The target is a thiol-disulfide isomerase/thioredoxin from Rhodobacterales.

Target sequence: MRWFISVVLYTALVLGANAQGADPAAIAQLREGSMRKLTLAESPQPVPQVAFTDAQGRELHLGDWSGKHVLVNFWATWCAPCRKELPALDALNRDLGGETFEVVTIAVGRNPLPAIERLFSELGVEHLPVYLDTRMELARAMGVLGLPVTVILDPQGREIARMTGDAEWDSDSARAIVAALTADADSAVQAPE

Starting minibinder: DDDDDDYFEYAKRYLKEFLEENGYSQELEFDEDDEDDKELFMDYYEEVKEYNEEFRRFLRRLL

Structure prediction before any mutation:
Amino acid sequence: MRWFISVVLYTALVLGANAQGADPAAIAQLREGSMRKLTLAESPQPVPQVAFTDAQGRELHLGDWSGKHVLVNFWATWCAPCRKELPALDALNRDLGGETFEVVTIAVGRNPLPAIERLFSELGVEHLPVYLDTRMELARAMGVLGLPVTVILDPQGREIARMTGDAEWDSDSARAIVAALTADADSAVQAPE
Amino acid sequence: DDDDDDYFEYAKRYLKEFLEENGYSQELEFDEDDEDDKELFMDYYEEVKEYNEEFRRFLRRLL
């Protein structure tokens, strides 16, 4: 029995996406251990264009990462399971981040920057830039009500997978999933001319 | 003082039940003895509660 506030939002956004991408059945076979919680979308879903910021207050949107797969993690400093998975997310971004993939961690609600910086220092996190959704506007628009939640976006900025709860993001399973997603041949249109 | 402790316990139950109803199976965990973490958790709870109450009002108008 579910009180899905996001049902209205997703219904309004689900129109006609027909993208060739990673085969969901092939990705599903790679899920092991904690990665079995990863839910694959039947088709890519548009995400709302809601602003969030970097640590300097510069306005950003998830569409600014178009061109690569993005693992978006919603978290908060008070959230113990969120903190537990940060080192794994850091390792994933260190090892696989680049032109085709990026991990984007977004702190939801009030999270003082000095507290985030101290926590990252204590955990040895060095490869995760700080992003903020202080008023929870992005999280609410994406139906993120609990933490942590991780959402995978395709190179067109559409949601293709989601996980509620923490996971071993640097496990062989997680790395295999990311590798399979980024190795898929997208229909890359060569620049005209 | 006792009212504040009662409200904090209510907030934890409210949020746990709400999240379970919405498919979150993970228990909420934070350092309840850390006053800064507790305050930040309560801020988060208030935002979620407000959102849930707005959604319930929206559903009543739709149905």

All structures and binding effects here are computed estimates that await experimental confirmation.

## Candidate 1: E39D and Y44H

With E39D and Y44H on the binder, predicted affinity falls far below that of the parent, the best design so far. Binder E39 forms a salt bridge with target R110, while Y44 lies against target W78, M136 and L147 and hydrogen-bonds to the L145 backbone. Shorter side chains may not reach these partners, but the candidate has no reliable pose to inspect.

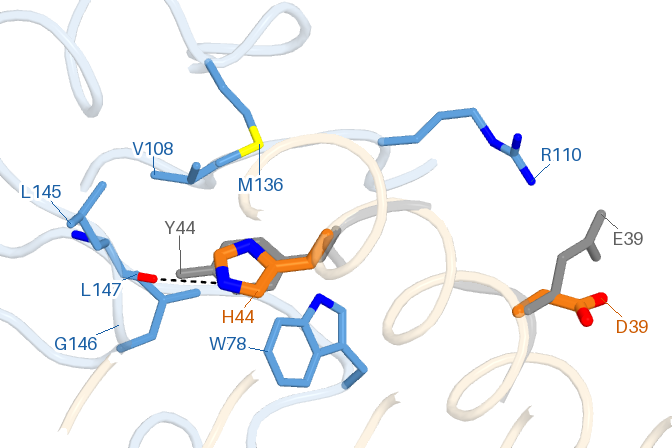
Y44H and E39D near target W78, R110 and M136, with old side chains gray, new ones orange and target residues blue. The close-ups each come from a single predicted structure, whose polar contacts are dashed; some don't hold up in repeat predictions, and the text doesn't count them.

## Candidate 2: S25E and E47N

On this prediction, S25E and E47N would make binding stronger. Binder loop position 25 has no lasting target contact either way. In helix 2, N47 still touches target M136 but gives up the salt bridge to R140. These contacts do not explain the gain. Both replacements carry forward.

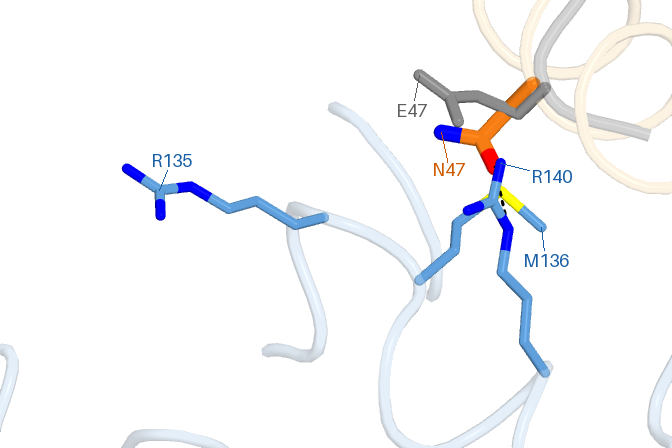
E47N beside target R135, M136 and R140.

## Candidate 3: E39R, F41A and Y51F

Relative to the parent, E39R, F41A and Y51F make the modelled interaction much weaker. No dependable pose emerges. Arginine may repel target R110, alanine removes the ring that meets target W78, and phenylalanine drops a hydroxyl near target R140 and L145. Their effects cannot be separated.

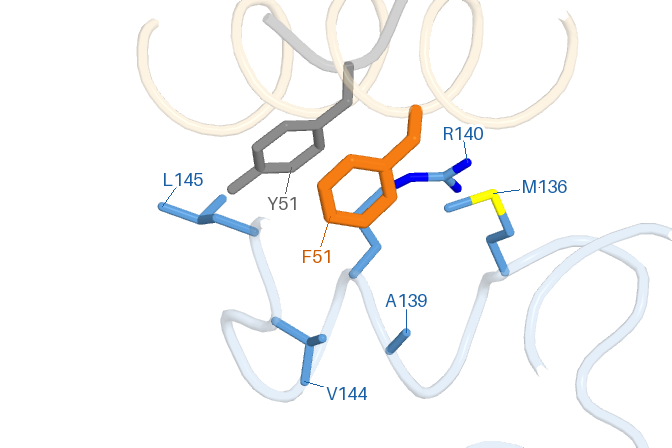
Y51F among target M136, R140 and L145.

## Candidate 4: L28V and Y51H

Predicted binding after L28V and Y51H is much weaker. In the binder loop, L28 rests on target W78 and L147, whereas valine only grazes W78. H51 keeps target R140 but loses L145, and binder Y24 loses its hydrogen bond to the target G146 backbone. Reduced nonpolar contact may be the cost in this parent.

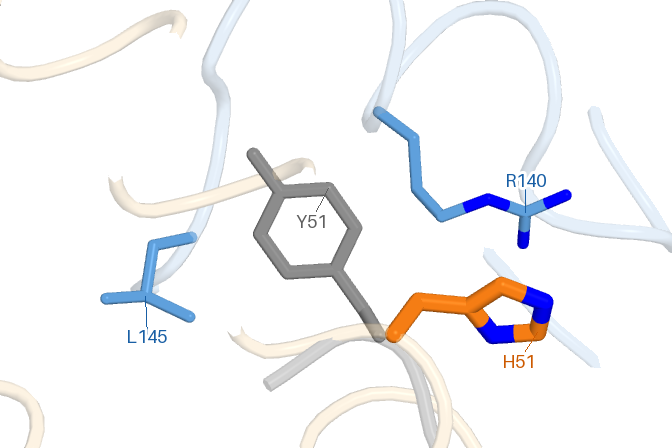
Y51H beside target R140 and L145.

## Candidate 5: E27Y and Y44F

The expected consequence of E27Y and Y44F is weakened binding. Binder Y27 gains contact with target P81. F44 stays among target W78, M136 and L147 but cannot hydrogen-bond to the L145 backbone, and binder Y24 loses its own bond there. The polar losses may outweigh the added packing.

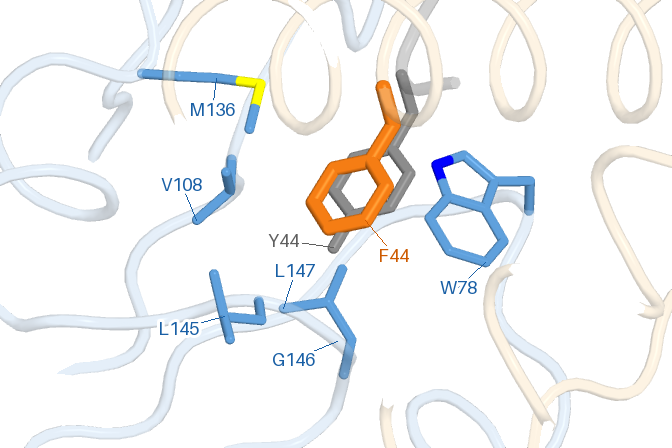
Y44F among target W78, M136, L145 and L147.

## Candidate 6: E27S, D36E and V48I

With E27S, D36E and V48I, computed affinity rises above the parent's. Binder position 27 remains free of steady contact. In helix 2, the longer E36 reaches a new salt bridge with target R118, and I48 settles against target M136 and L145, which valine only brushes. Either extension could help, and all three replacements are kept.

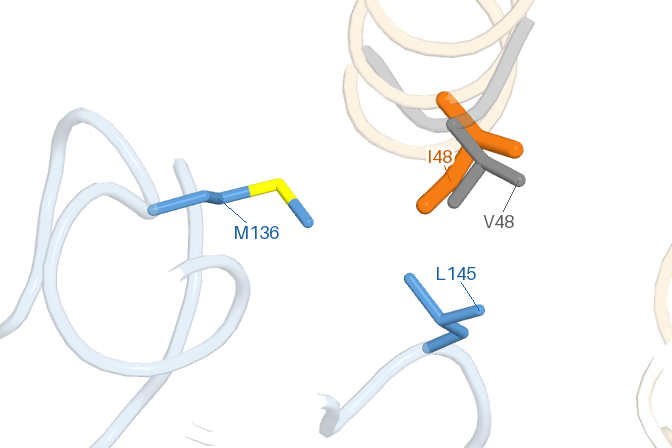
V48I beside target M136 and L145.

## Candidate 7: Y24D and F30I

As modelled, Y24D and F30I would weaken binding. Binder loop residue Y24 hydrogen-bonds to the target backbone at G143, L145 and G146 and also covers V149 and T164. Aspartate merely skims G146 and T164. Since binder position 30 keeps its contact with target W78, losing the tyrosine is the likelier cause.

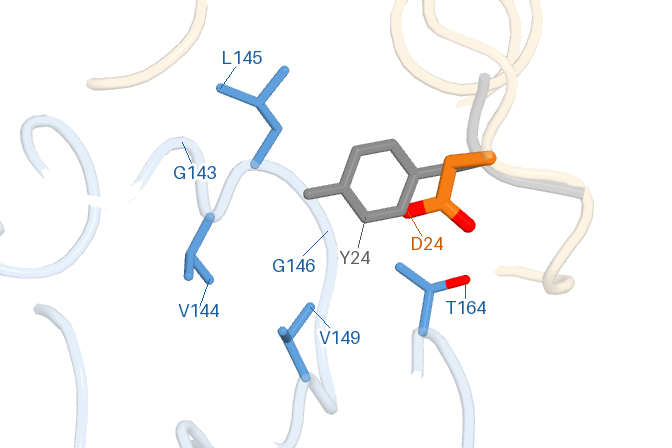
Y24D near target G143, L145, G146 and T164.

## Candidate 8: Y24Q and Y44R

Compared with the parent, Y24Q and Y44R make the predicted interaction far weaker. The binder cannot be placed with confidence. Both tyrosines combine ring packing with hydrogen bonds to the target backbone, a pairing that flexible polar side chains probably reproduce poorly here.

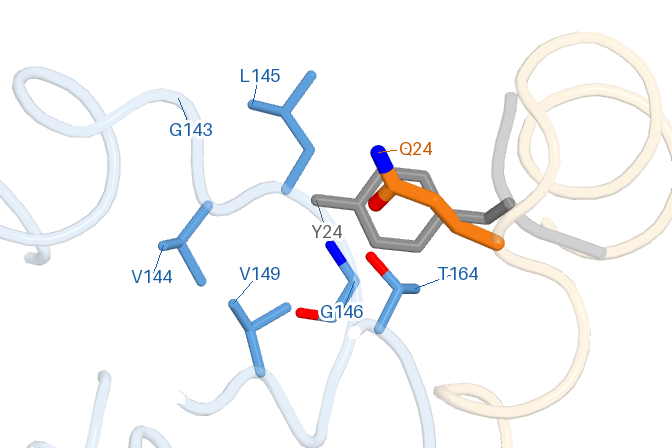
Y24Q overlaid on the parent's pose, near target G143, L145 and G146.

## Candidate 9: L40F and Y44L

Binding after L40F and Y44L is predicted to be much weaker. The pose is uncertain. Phenylalanine may crowd the site of binder L40 beside target R110 and P112, while leucine at 44 supplies neither a ring for target W78 nor a hydroxyl for the L145 backbone.

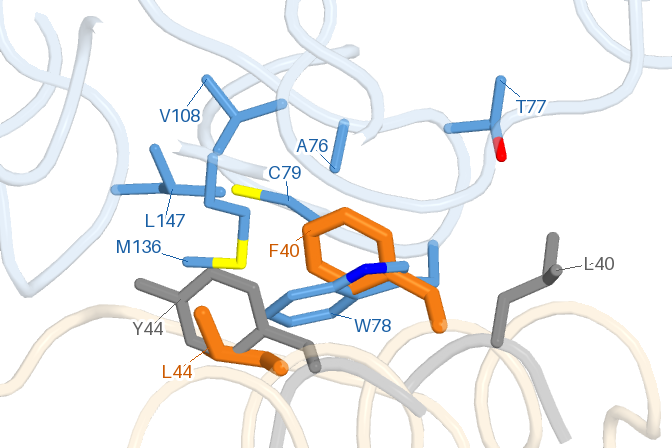
Y44L and L40F overlaid on the parent's pose, near target T77, W78 and M136.

## Candidate 10: Y24R and F41V

The computed consequence of Y24R and F41V is greatly weakened binding. Again no trustworthy pose results. Arginine brings charge to the uncharged target patch around L145 and V149, and valine may be too short to replace binder F41 against target W78.

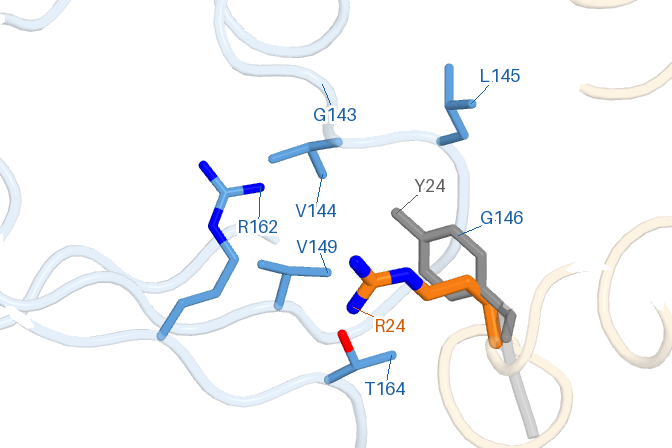
Y24R overlaid on the parent's pose, near target L145, V149 and R162.

## Candidate 11: F30V and K49Y

With F30V and K49Y, predicted affinity increases over the parent's. Binder V30 still meets target W78, and position 49 makes no persistent contact before or after. Elsewhere, binder Y24 loses its bonds to the target backbone at L145 and G146, while binder Q26 gains one to G146 and packs against T164. The loop may fit better this way. Both replacements carry forward.

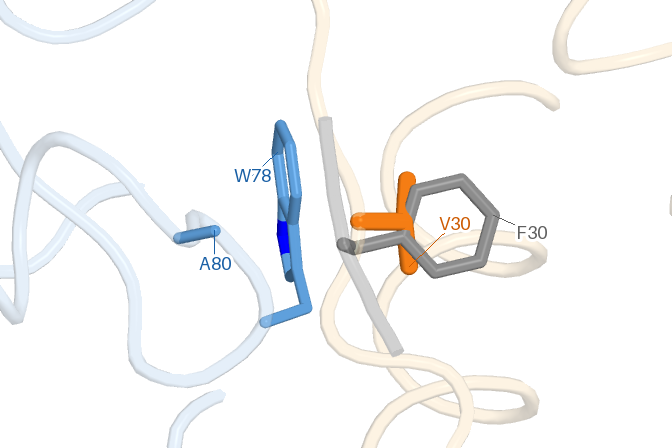
F30V beside target W78 and A80.

## Candidate 12: V30F and L40A

On this prediction, V30F and L40A would make binding much weaker. Binder L40 lies against target R110 and P112, while alanine makes only glancing contacts. F30 still touches target W78, but binder D31 loses its backbone hydrogen bond to that residue, and binder Q26 its bond to target G146. Both lost packing and a shifted loop plausibly contribute.

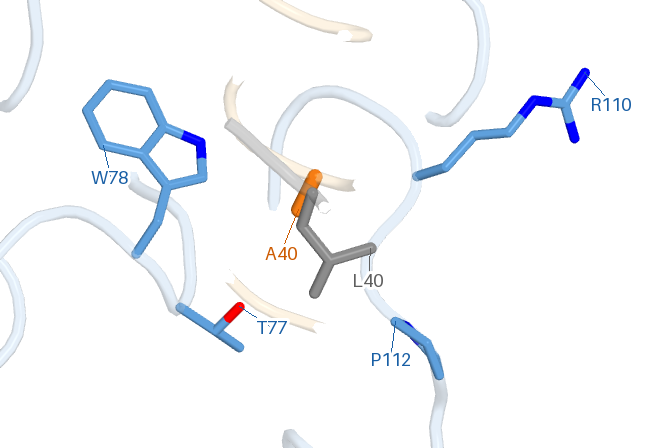
L40A among target T77, W78, R110 and P112.

## Candidate 13: Q26G and Y51H

Relative to the parent, Q26G and Y51H leave the modelled interaction about the same. Glycine forfeits the hydrogen bond to target G146, and histidine keeps target R140 but loses M136. Binder Y24 may compensate, gaining a bond to the target L147 backbone and contact with G146 and T164. The parent is retained.

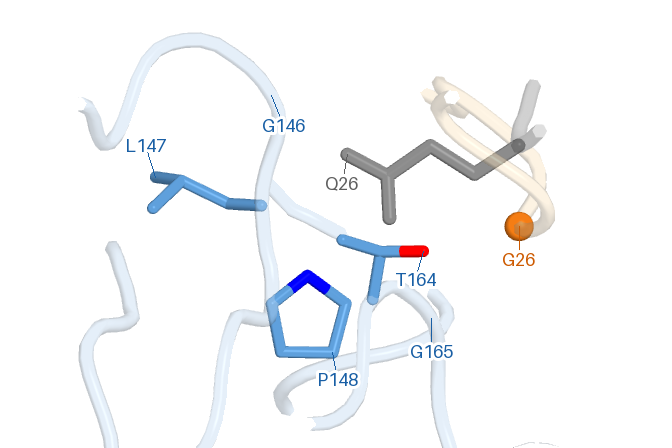
Q26G near target G146, T164 and G165.

## Candidate 14: Q26T, D37Q and D43W

Expected binding after Q26T, D37Q and D43W is far weaker. With no convincing pose, explanations are tentative. Threonine may fall short of target G146, glutamine cannot keep binder D37's salt bridge to target R83, and tryptophan puts bulk in place of negative charge near target R110.

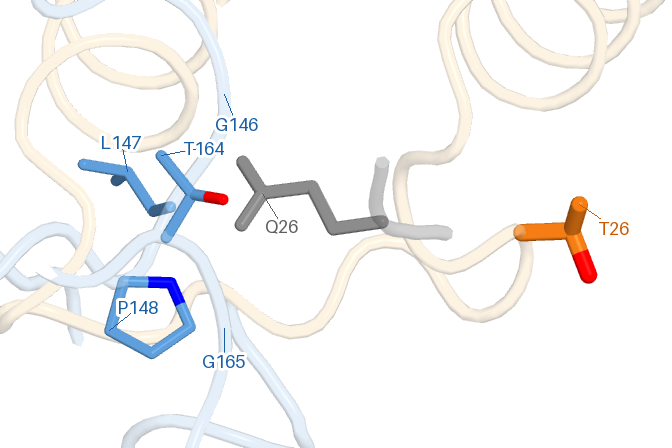
Q26T overlaid on the parent's pose, near target G146 and T164.

## Candidate 15: L28V and Y51H

The predicted consequence of L28V and Y51H is strengthened binding, and both are kept. Binder V28 holds its contact with target W78, and H51 keeps target R140 while leaving M136. Binder D43 gains a salt bridge to target R110, and binder N47 a hydrogen bond to target R140.

The same pair fares badly in candidate 4. In the present parent, however, binder L28 and Y51 no longer rest on target L147 and L145, so there may be less to lose.

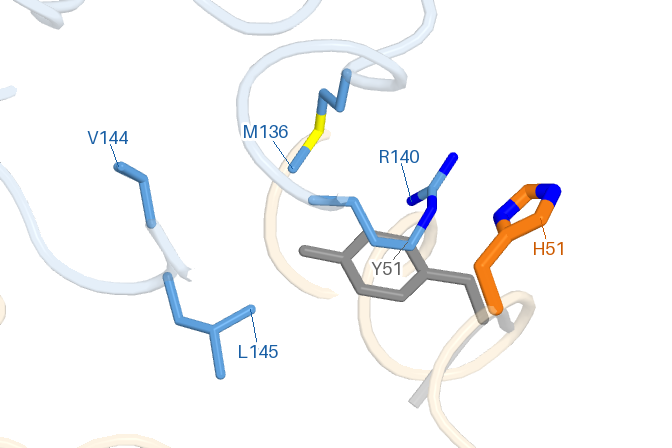
Y51H among target M136, R140 and L145.

## What the target favors

Candidate 15 is the best design overall, with a confidently modelled interface and predicted binding far stronger than at the start.

Final sequence: DDDDDDYFEYAKRYLKEFLEENGYEQSVEVDEDDEEDKELFMDYYENIYEHNEEFRRFLRRLL

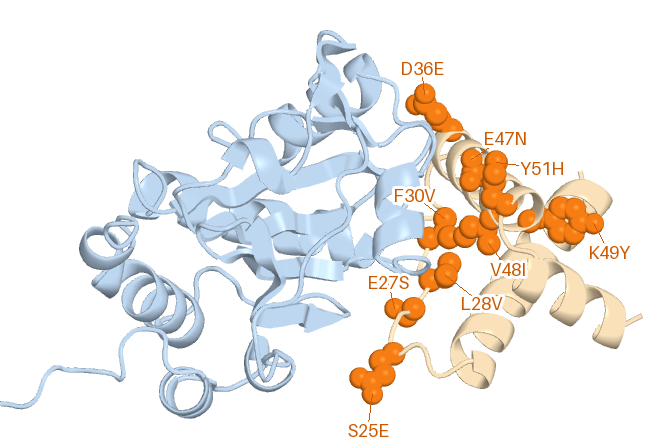
The final complex, with the target pale blue, the binder pale orange and side chains that differ from the start as orange spheres.

The predictions favor nonpolar cover for two target patches. Binder V28, V30, F41 and Y44 surround target W78, while binder F18, L19, Y24, Y44 and I48 meet target L145. Bigger is not always better, since valines suffice at 28 and 30 in the final loop.

They also favor hydrogen bonds to the target's exposed backbone. Binder Y44 bonds to target L145, and binder Q26 takes over the bonds to G143, L145 and G146 first made by Y24. The binder backbone at 27, 29 and 31 pairs with target L147, A80 and W78, respectively. Acidic side chains suit the nearby arginines: binder D31 and D37 for target R83, E36 for R118, and D43 for R110.

The predictions argue against replacing binder Y24, L40, F41 or Y44, although each is changed only alongside other residues. They also caution against judging replacements in one parent alone, because the modelled value of V28 and H51 reverses as the rest of the binder changes.